# Changing a nanobody against a mycobacterial Clp R domain-containing protein

The target is a Clp R domain-containing protein from Mycobacterium.

Target sequence: MLSSDGITSRDLAWALTQLGSAAKRALRRAHDEAYHRQNDHISSLHLLLALMAERSDPVVRALQSRTNGLSALTAAVEEAQGPQRTPRFIHLVYAPNAKSIVFHAARRSKAVGSTDTTPAHMWWALSRHPHSRAGALLFHFDQLDYVERLTQKPF

Starting nanobody, numbered sequentially: QVQLQESGGGLVQAGGSLRLSCAASGNGFRIYYMGWYRQAPGKERELVAGIYTNGKTYYADSVKGRFTISRDNAKNTVYLQMNSLKPEDTAVYYCAVSAVPPSDPSYEAGYWGQGTQVTVSS

The two are predicted to dock like this:
């Protein structure tokens, strides 16, 4: 079980240097989701929505093949984030749980010998945060343990 | 800001029971998750049980069938009933809550108690 306790700005900065291109794309989407809702932080919900948007991702495809695909989960995440709004120019920072997810995704990538952090590592890290808002929604839809099992082995 | 007060730890014989309590207080925060974690000496902190506002519960495999989590929403209090205790349940048990402030629903943070010692003797 992973915790945000003790994750520093320096730890996050290191984790961001480890991102592969697909993970960078996911974080840019998460930033854009927060930006277009006038949120002050990038949260675990923004990360979850951004990861789900990559339709070719193996975890996303596996989730789509269960239950009613991703539509109910996507709707719940969007409702929890709030409405689209005209953007303001502000500097966004990561909320504690989102920071922890990104950091532990990078730690996971090194532990399994990957050259960079991928969306699979981010999905794994997200599944290890049941206390995050994203983890809570995945749990509500009976997907949390499934994502953890899917991501135990490197893709 | 969320303040947590834990109680109920102690020393108990193997096979015995304990009930942990954790009361959360905080002005304006919406608590969506309450849970219990534990840390044994030399080990990483691990999730034991969690409960969401809709009443759904989560248990580590090692405690399923022995531990029961519950909450009293009126008191913002979470309980952990621990039955059939084993020496390997010996750890410091931490209450944790996840909450969002009303001023910024995108800010999500975990809040931790100081911990309460549970010791199960053989």
């Amino acid at each position: 079980m992973l915790s945000s306790d003790g994750i520093t700005s320096r730890d996050l900065a290191w984790a961001l240097t480890q991102l592969g291109s697909a993970a960078k794309r996911a974080l840019r989407r998460a930033h854009d989701e927060a930006y277009h809702r006038q949120n002050d932080h990038i949260s675990s919900l923004h990360l979850l929505l951004a990861l789900m948007a990559e339709r070719s991702d193996p975890v996303v495809r596996a989730l789509q093949s269960r239950t009613n695909g991703l539509s109910a989960l996507t709707a719940a995440v969007e409702e929890a984030q709030g409405p689209q709004r005209t953007p303001r120019f502000i500097h966004l920072v990561y909320a504690p749980n989102a920071k922890s997810i990104v950091f532990h995704a990078a730690r996971r990538s090194k532990a399994v010998g990957s050259t960079d952090t991928t969306p699979a590592h981010m999905w794994w890290a997200l599944s290890r945060h049941p206390h995050s808002r994203a983890g809570a929604l995945l749990f509500h839809f009976d997907q949390l343990d499934y994502v953890e099992r899917l991501t135990q082995k490197p893709f | 800001q969320v303040q947590l007060q834990e109680s109920g730890g102690g020393l108990v014989q193997a096979g015995g029971s304990l009930r942990l309590s954790c009361a959360a207080s905080g002005n304006g925060f919406r608590i969506y998750y309450m849970g219990w974690y534990r840390q044994a000496p030399g080990k990483e902190r691990e999730l034991v049980a969690g409960i969401y506002t809709n009443g759904k519960t989560y248990y580590a495999d090692s405690v399923k069938g022995r531990f029961t989590i519950s909450r009293d929403n009126a008191k913002n209090t979470v309980y952990l009933q621990m039955n059939s205790l084993k020496p390997e349940d010996t750890a410091v048990y931490y209450c944790a809550v996840s909450a969002v402030p009303p001023s910024d629903p995108s800010y999500e943070a975990g809040y931790w108690g100081q911990g309460t010692q549970v010791t199960v003797s053989s």

Every structure and binding outcome here is a computational prediction, and none comes from an experiment.

## p.Tyr52Ile/p.Thr57Phe/p.Ser106Leu/p.Glu108His

Binder Tyr52 hydrogen-bonds to target Pro130, Ser106 to target His41, and Glu108 to target Ser44 and Arg133, while Thr57 grazes target Phe139. Is replacing all four a good idea?

A bad one: predicted binding drops sharply, and the starting design remains the incumbent. No reliable pose emerges. Removing several hydrogen-bonding side chains may explain this, but no single change can be blamed.

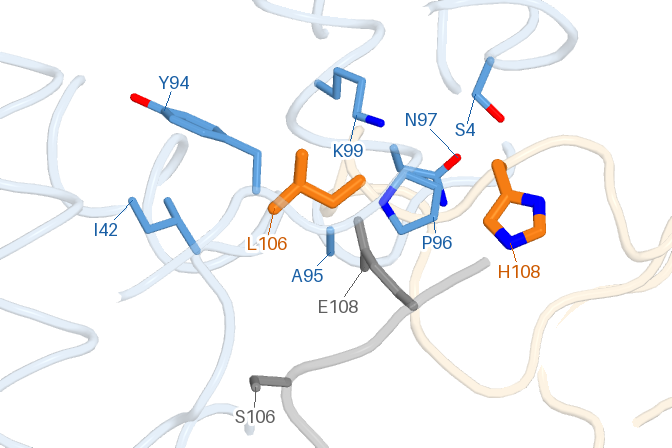
Changes p.Glu108His/p.Ser106Leu laid onto the earlier pose, with old side chains gray, new ones orange, and target residues, including Pro96 and Asn97, blue. Here and below, any dashes link polar atoms that lie close in one sampled model; the text counts only contacts that most of the models share.

## p.Tyr32Gln/p.Asn54Thr/p.Tyr58His/p.Gly110Ser

Binder Tyr32 bonds to the target backbone at His131 and Arg133, Asn54 bonds to target His140, Tyr58 rests against target Phe139, and Gly110 has no steady partner. Can changing them be regarded as beneficial?

Yes, predicted binding improves, and all four changes carry forward. Gln32 and Thr54 make no lasting contact, and His58 stays against target Phe139. Ser110 adds hydrogen bonds to target Asn97 and His131, which may outweigh the losses, though its effect is not isolated.

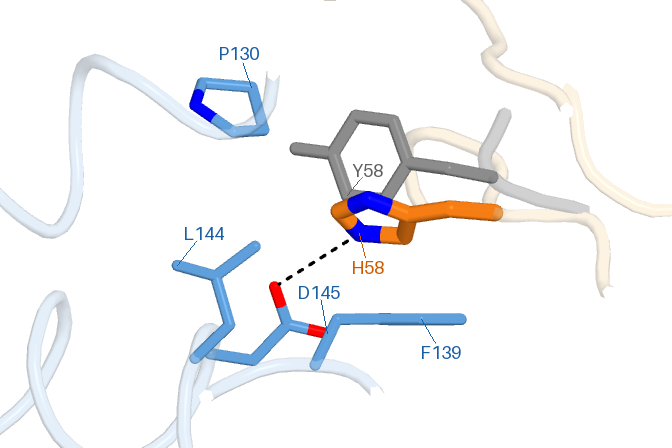
Change p.Tyr58His with target Pro130, Phe139, Leu144 and Asp145.

## p.Tyr52Phe/p.Ser98Asp/p.Ala109Glu/p.Ser110Arg

Between them, binder Tyr52, Ser98 and Ser110 hydrogen-bond to target Pro130, His131 and Asn97, while Ala109 sits against target Pro96. How would these changes alter the interaction?

They are predicted to weaken it greatly. The pose shifts: Phe52 keeps nonpolar contacts but has no hydroxyl to bond with, Asp98 and Arg110 only brush target His131, and Glu109 leaves target Pro96. Larger, charged residues probably fit poorly here, although the causes cannot be separated.

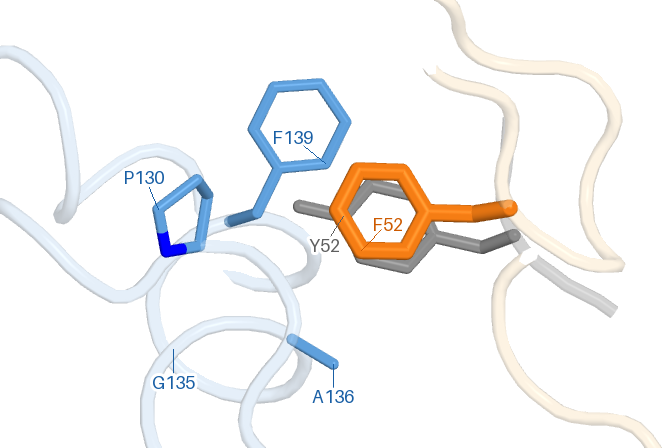
Change p.Tyr52Phe with target Pro130, Ala136 and Phe139.

## p.Tyr33Phe

Binder Tyr33, in the CDR1 loop, lies against target His131. Is removing its hydroxyl a good or bad idea?

A good one: computed affinity rises greatly, making this the incumbent. Phe33 contacts both target Pro130 and His131. Binder Tyr52 also settles against target Pro130, and binder Lys56 regains a bond to the target His140 backbone. A plain ring probably suits this spot because it avoids the cost of burying a polar group.

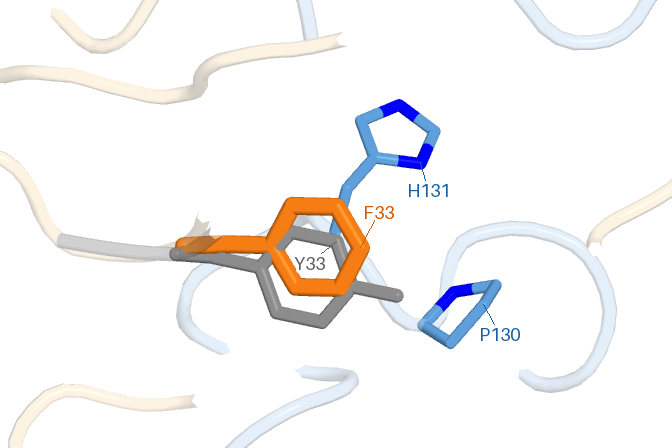
Change p.Tyr33Phe with target Pro130 and His131.

## p.Thr54Asp/p.His58Tyr

In the binder's CDR2, Thr54 has no steady partner and His58 touches target Phe139. Does this pair of changes benefit engagement?

No, it is predicted to be inconsequential, and the incumbent stays. Asp54 hydrogen-bonds to target His140, and Tyr58 keeps the contact with target Phe139. The new bond may only repay the cost of taking aspartate out of water.

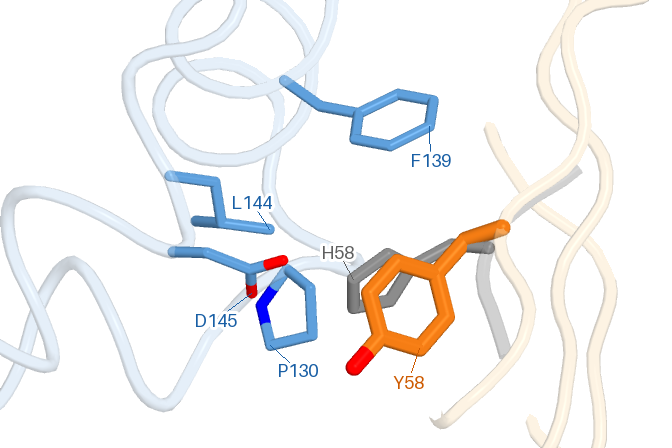
Change p.His58Tyr with target Pro130, Phe139, Leu144 and Asp145.

## p.His58Tyr

How would changing only binder His58, beside target Phe139, affect the interaction?

It likely wouldn't: modelled binding is about the same, and the change is not kept. Tyr58 leans on the same target residue, suggesting that either ring serves.

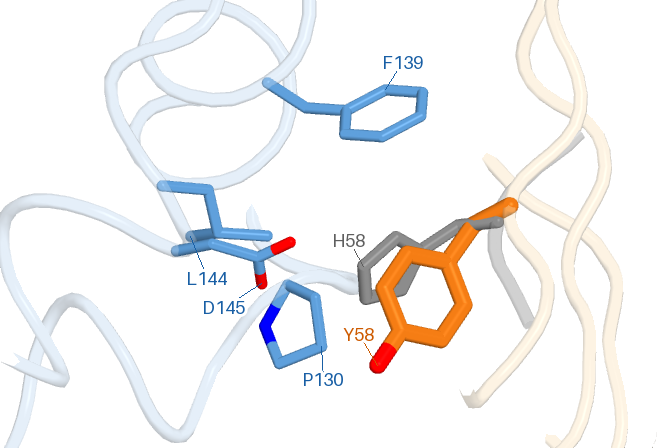
The lone p.His58Tyr change with target Pro130 and Phe139.

## p.Gln32Asp

Binder Gln32 just reaches target Arg133. Is an acidic residue a good idea here?

No, predicted binding drops. Asp32 makes the same marginal contact and forms no salt bridge, while binder Arg30 comes near the like-charged target Arg133. That repulsion may contribute, but the contacts offer no firm explanation.

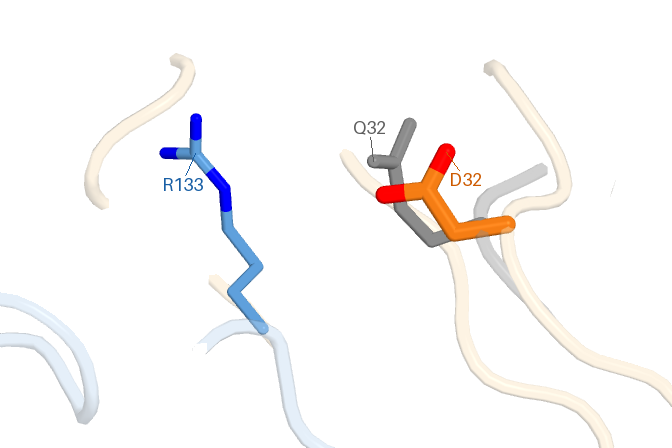
Change p.Gln32Asp with target Arg133.

## p.Thr57Gly/p.Asp104Glu/p.Tyr107Ile/p.Ser110Asn

Binder Thr57 grazes target Phe139, Asp104 bonds to target His41, Tyr107 lies against target His41 and Pro96, and Ser110 bonds to target Asn97 and His131. Can these replacements be considered beneficial?

No, they are predicted to be strongly detrimental. Gly57 still grazes its neighbour, but Glu104 loses its bond while staying near the like-charged target Asp40. Ile107 loses target Pro96, and Asn110 retains only a side-chain bond to target Asn97. The combined erosion of CDR3 contacts is the likely cause.

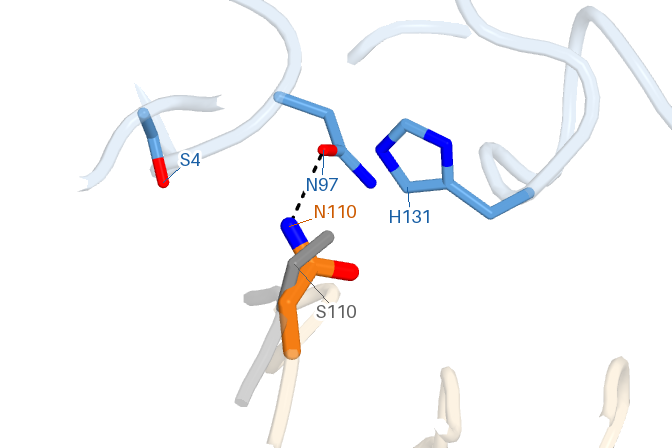
Change p.Ser110Asn with target Ser4, Asn97 and His131.

## p.Phe33Asp/p.His58Asn

Binder Phe33 covers target Pro130 and His131, and His58 meets target Phe139. What would small polar replacements do to the interaction?

They would weaken it severely, by prediction. The binder shifts, with Asp33 skimming target Ile90 and Asn58 bonding to the target Pro87 backbone. Binder Leu47 and Tyr52 lose target Pro130, suggesting that one or both rings help hold the pose.

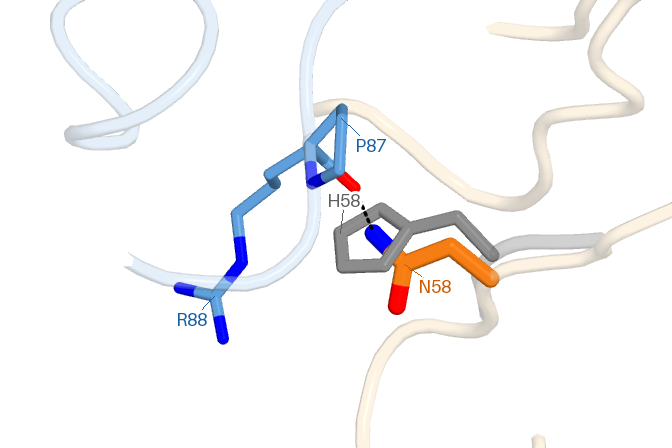
Change p.His58Asn with target Pro87 and Arg88, the old binder laid onto the new pose.

## p.Phe33Asn/p.Asp104Phe/p.Ala109Gly/p.Ser110Asn

Binder Phe33 contacts target Pro130 and His131, Asp104 target Asp40 and His41, Ala109 target Pro96, and Ser110 target Asn97 and His131. Is changing them together a good or bad idea?

A bad one: expected binding falls steeply, and the binder cannot be placed with confidence. Disturbing CDR1 and CDR3 at once probably removes too much support, though each change's share is unknown.

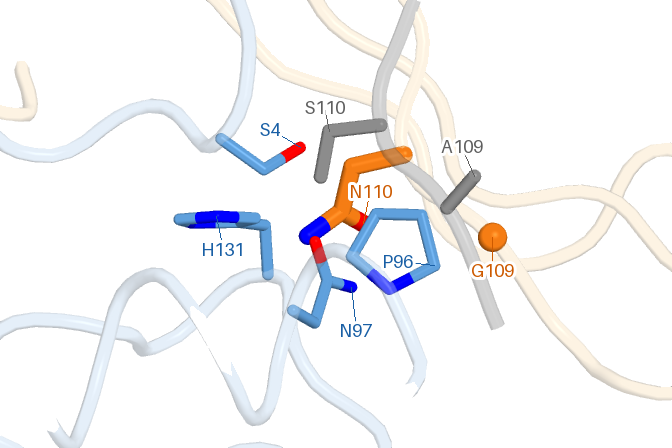
Changes p.Ser110Asn/p.Ala109Gly laid onto the earlier pose, with target Pro96, Asn97 and His131.

## p.Ser106Tyr

Binder Ser106 touches target Asn39 and bonds to the target His41 backbone. Is a much larger side chain beneficial?

No, it makes little predicted difference and is not kept. Tyr106 bonds to target Asn39, Ala80 and Gln81 and reaches target Ser43 and His46. However, it gives up target His41, and binder Asp104 no longer rests on target Asp40, so gains and losses may cancel.

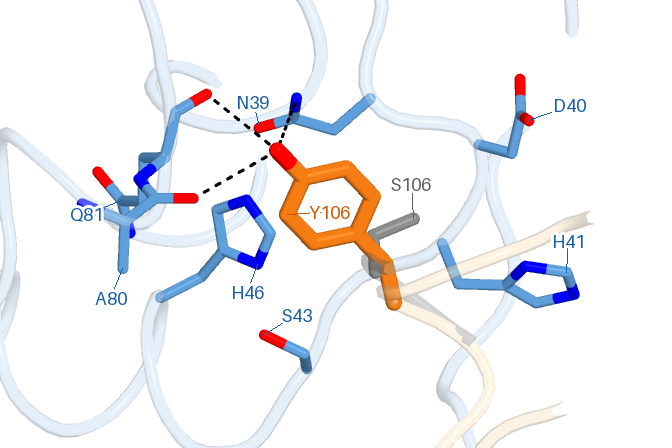
Change p.Ser106Tyr with target Asn39, His41, His46, Ala80 and Gln81.

## p.Ala109Met

Binder Ala109 nestles against target Pro96. How would a longer nonpolar side chain change the interaction?

It would greatly weaken modelled binding. Met109 finds no stable contact, and the surrounding contacts rearrange: binder Asp104 and Ser106 trade their bonds with target His41 for bonds with target Asp40 and Ser43. Methionine is probably too large for this space.

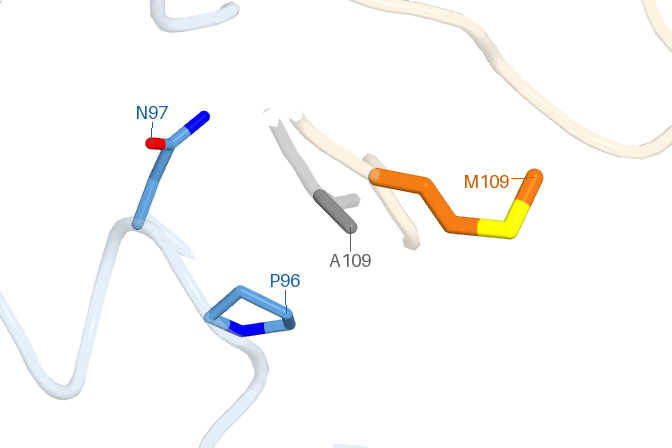
Change p.Ala109Met with target Pro96 and Asn97.

## p.Gln32Asp/p.Pro101Arg

Binder Gln32 brushes target Arg133, and Pro101, in CDR3, has no steady partner. Is this pairing a good idea?

No, computed affinity falls. Asp32 has no lasting contact, and Arg101 only grazes target His41. Binder Glu108 gains a bond to target Ser44 but loses one to target Asn97. Asp32 is the likelier culprit, since it is also unfavorable alone.

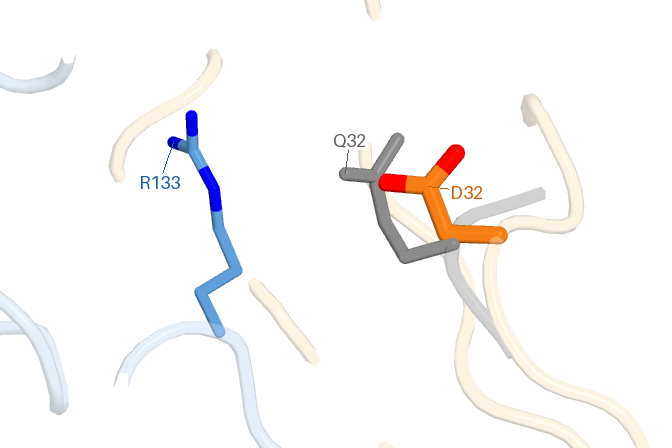
Change p.Gln32Asp with target Arg133.

## p.His58Tyr/p.Pro101Arg

Binder His58 rests on target Phe139, while Pro101 holds nothing on the target. Can changing both be regarded as beneficial?

Yes, predicted binding improves, and this becomes the incumbent. Tyr58 keeps target Phe139, and Arg101 lightly touches target His41. Binder Val100 now meets target Arg133, while binder Glu108 touches target Ser43 and swaps a bond to target Asn97 for one to the target Ser44 backbone. Since p.His58Tyr alone is neutral, Arg101 probably contributes, perhaps by letting CDR3 resettle, though it may need Tyr58 to do so.

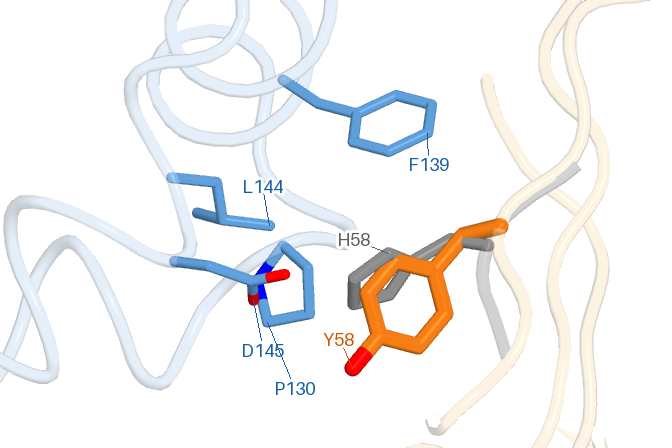
Change p.His58Tyr with target Pro130, Phe139, Leu144 and Asp145.

## p.Tyr52Met

Binder Tyr52 bonds to the target Pro130 backbone and lies against target Ala136 and Phe139. How would methionine affect the interaction?

It is predicted to weaken it greatly. Met52 keeps the nonpolar contacts but loses the bond, and binder Ser110 loses its bond to target His131. Hydrophobic contact alone appears insufficient here.

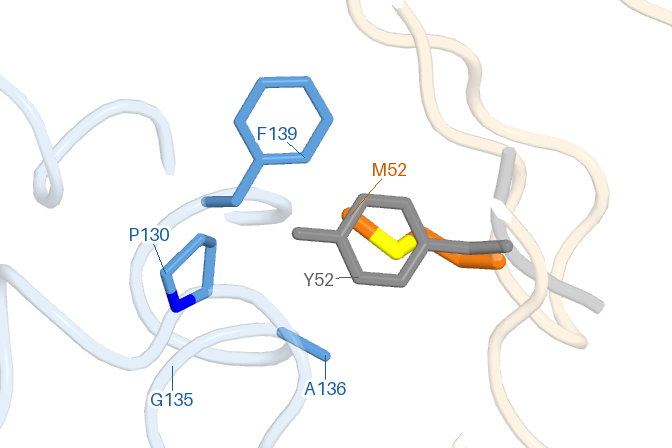
Change p.Tyr52Met with target Pro130, Ala136 and Phe139.

## p.Tyr52Lys

Lysine can donate hydrogen bonds, as binder Tyr52 does to target Pro130. Is it a good idea in that place?

No, modelled affinity drops sharply. Lys52 makes no steady contact, binder Lys56 loses its bond to target His140, and binder Val100 leaves target Arg133. A flexible, charged chain probably cannot replace a rigid ring on this nonpolar patch.

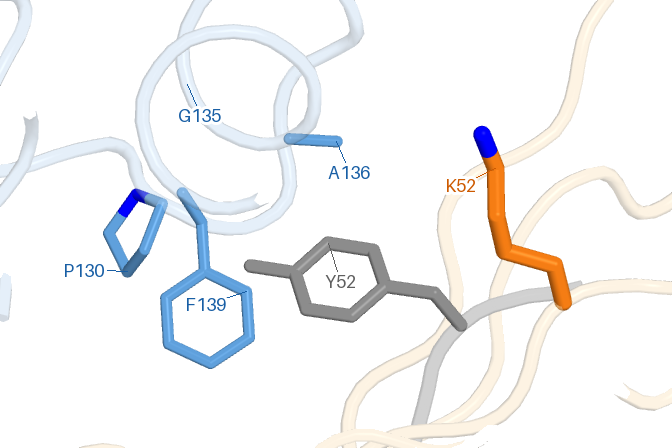
Change p.Tyr52Lys with target Pro130, Ala136 and Phe139.

## p.Arg101Tyr

Binder Arg101 makes only glancing contact with target His41. Would an aromatic ring benefit engagement?

No, this step is predicted to be detrimental. Tyr101 has no steady partner. So little direct contact is lost that the cause is unclear, though charge or loop shape may matter.

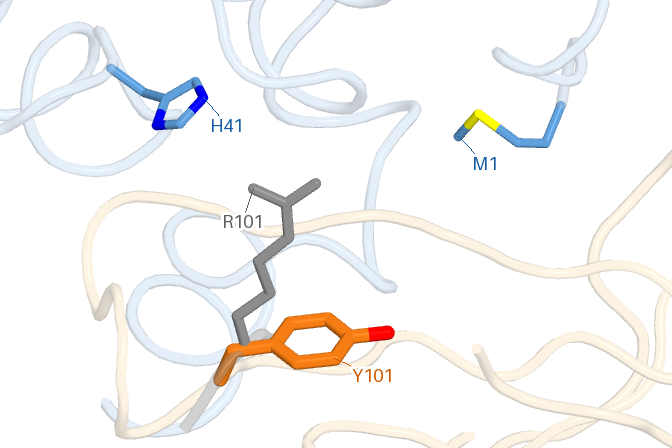
Change p.Arg101Tyr with target Met1 and His41.

## What does this target want from a binder?

The best design carries p.Tyr32Gln/p.Tyr33Phe/p.Asn54Thr/p.Pro101Arg/p.Gly110Ser, with position 58 back to tyrosine. It is predicted to bind far better than the starting design, through a confidently modelled interface.

Its sequence: QVQLQESGGGLVQAGGSLRLSCAASGNGFRIQFMGWYRQAPGKERELVAGIYTTGKTYYADSVKGRFTISRDNAKNTVYLQMNSLKPEDTAVYYCAVSAVRPSDPSYEASYWGQGTQVTVSS

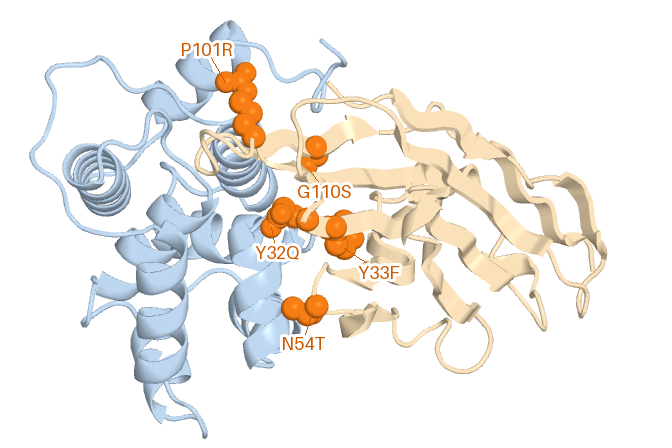
The whole complex, with the target pale blue, the binder pale orange, and side chains that differ from the start as orange spheres.

The predictions favor aromatic rings against target Pro130, His131, Ala136 and Phe139. On the binder, that means phenylalanine at 33, tyrosine at 52 to supply both a ring and a hydrogen bond, and tyrosine or histidine at 58.

In the binder's CDR3, they favor small residues facing target Pro96, Asn97 and His131: alanine at 109 and hydrogen-bonding serines at 98 and 110. Binder Asp104 and Tyr107 hold target His41, and binder Glu108 links target Ser44, Asn97 and Arg133. Of these CDR3 positions, only 109 is tested alone. Arginine is preferred at binder position 101 despite little contact, while 106 accepts serine or tyrosine.

The predictions argue against replacing binder Tyr52, adding bulk at 109 or placing aspartate at 32, and, less directly, against small polar residues at 33. Extra hydrogen bonds do not by themselves ensure better predicted binding.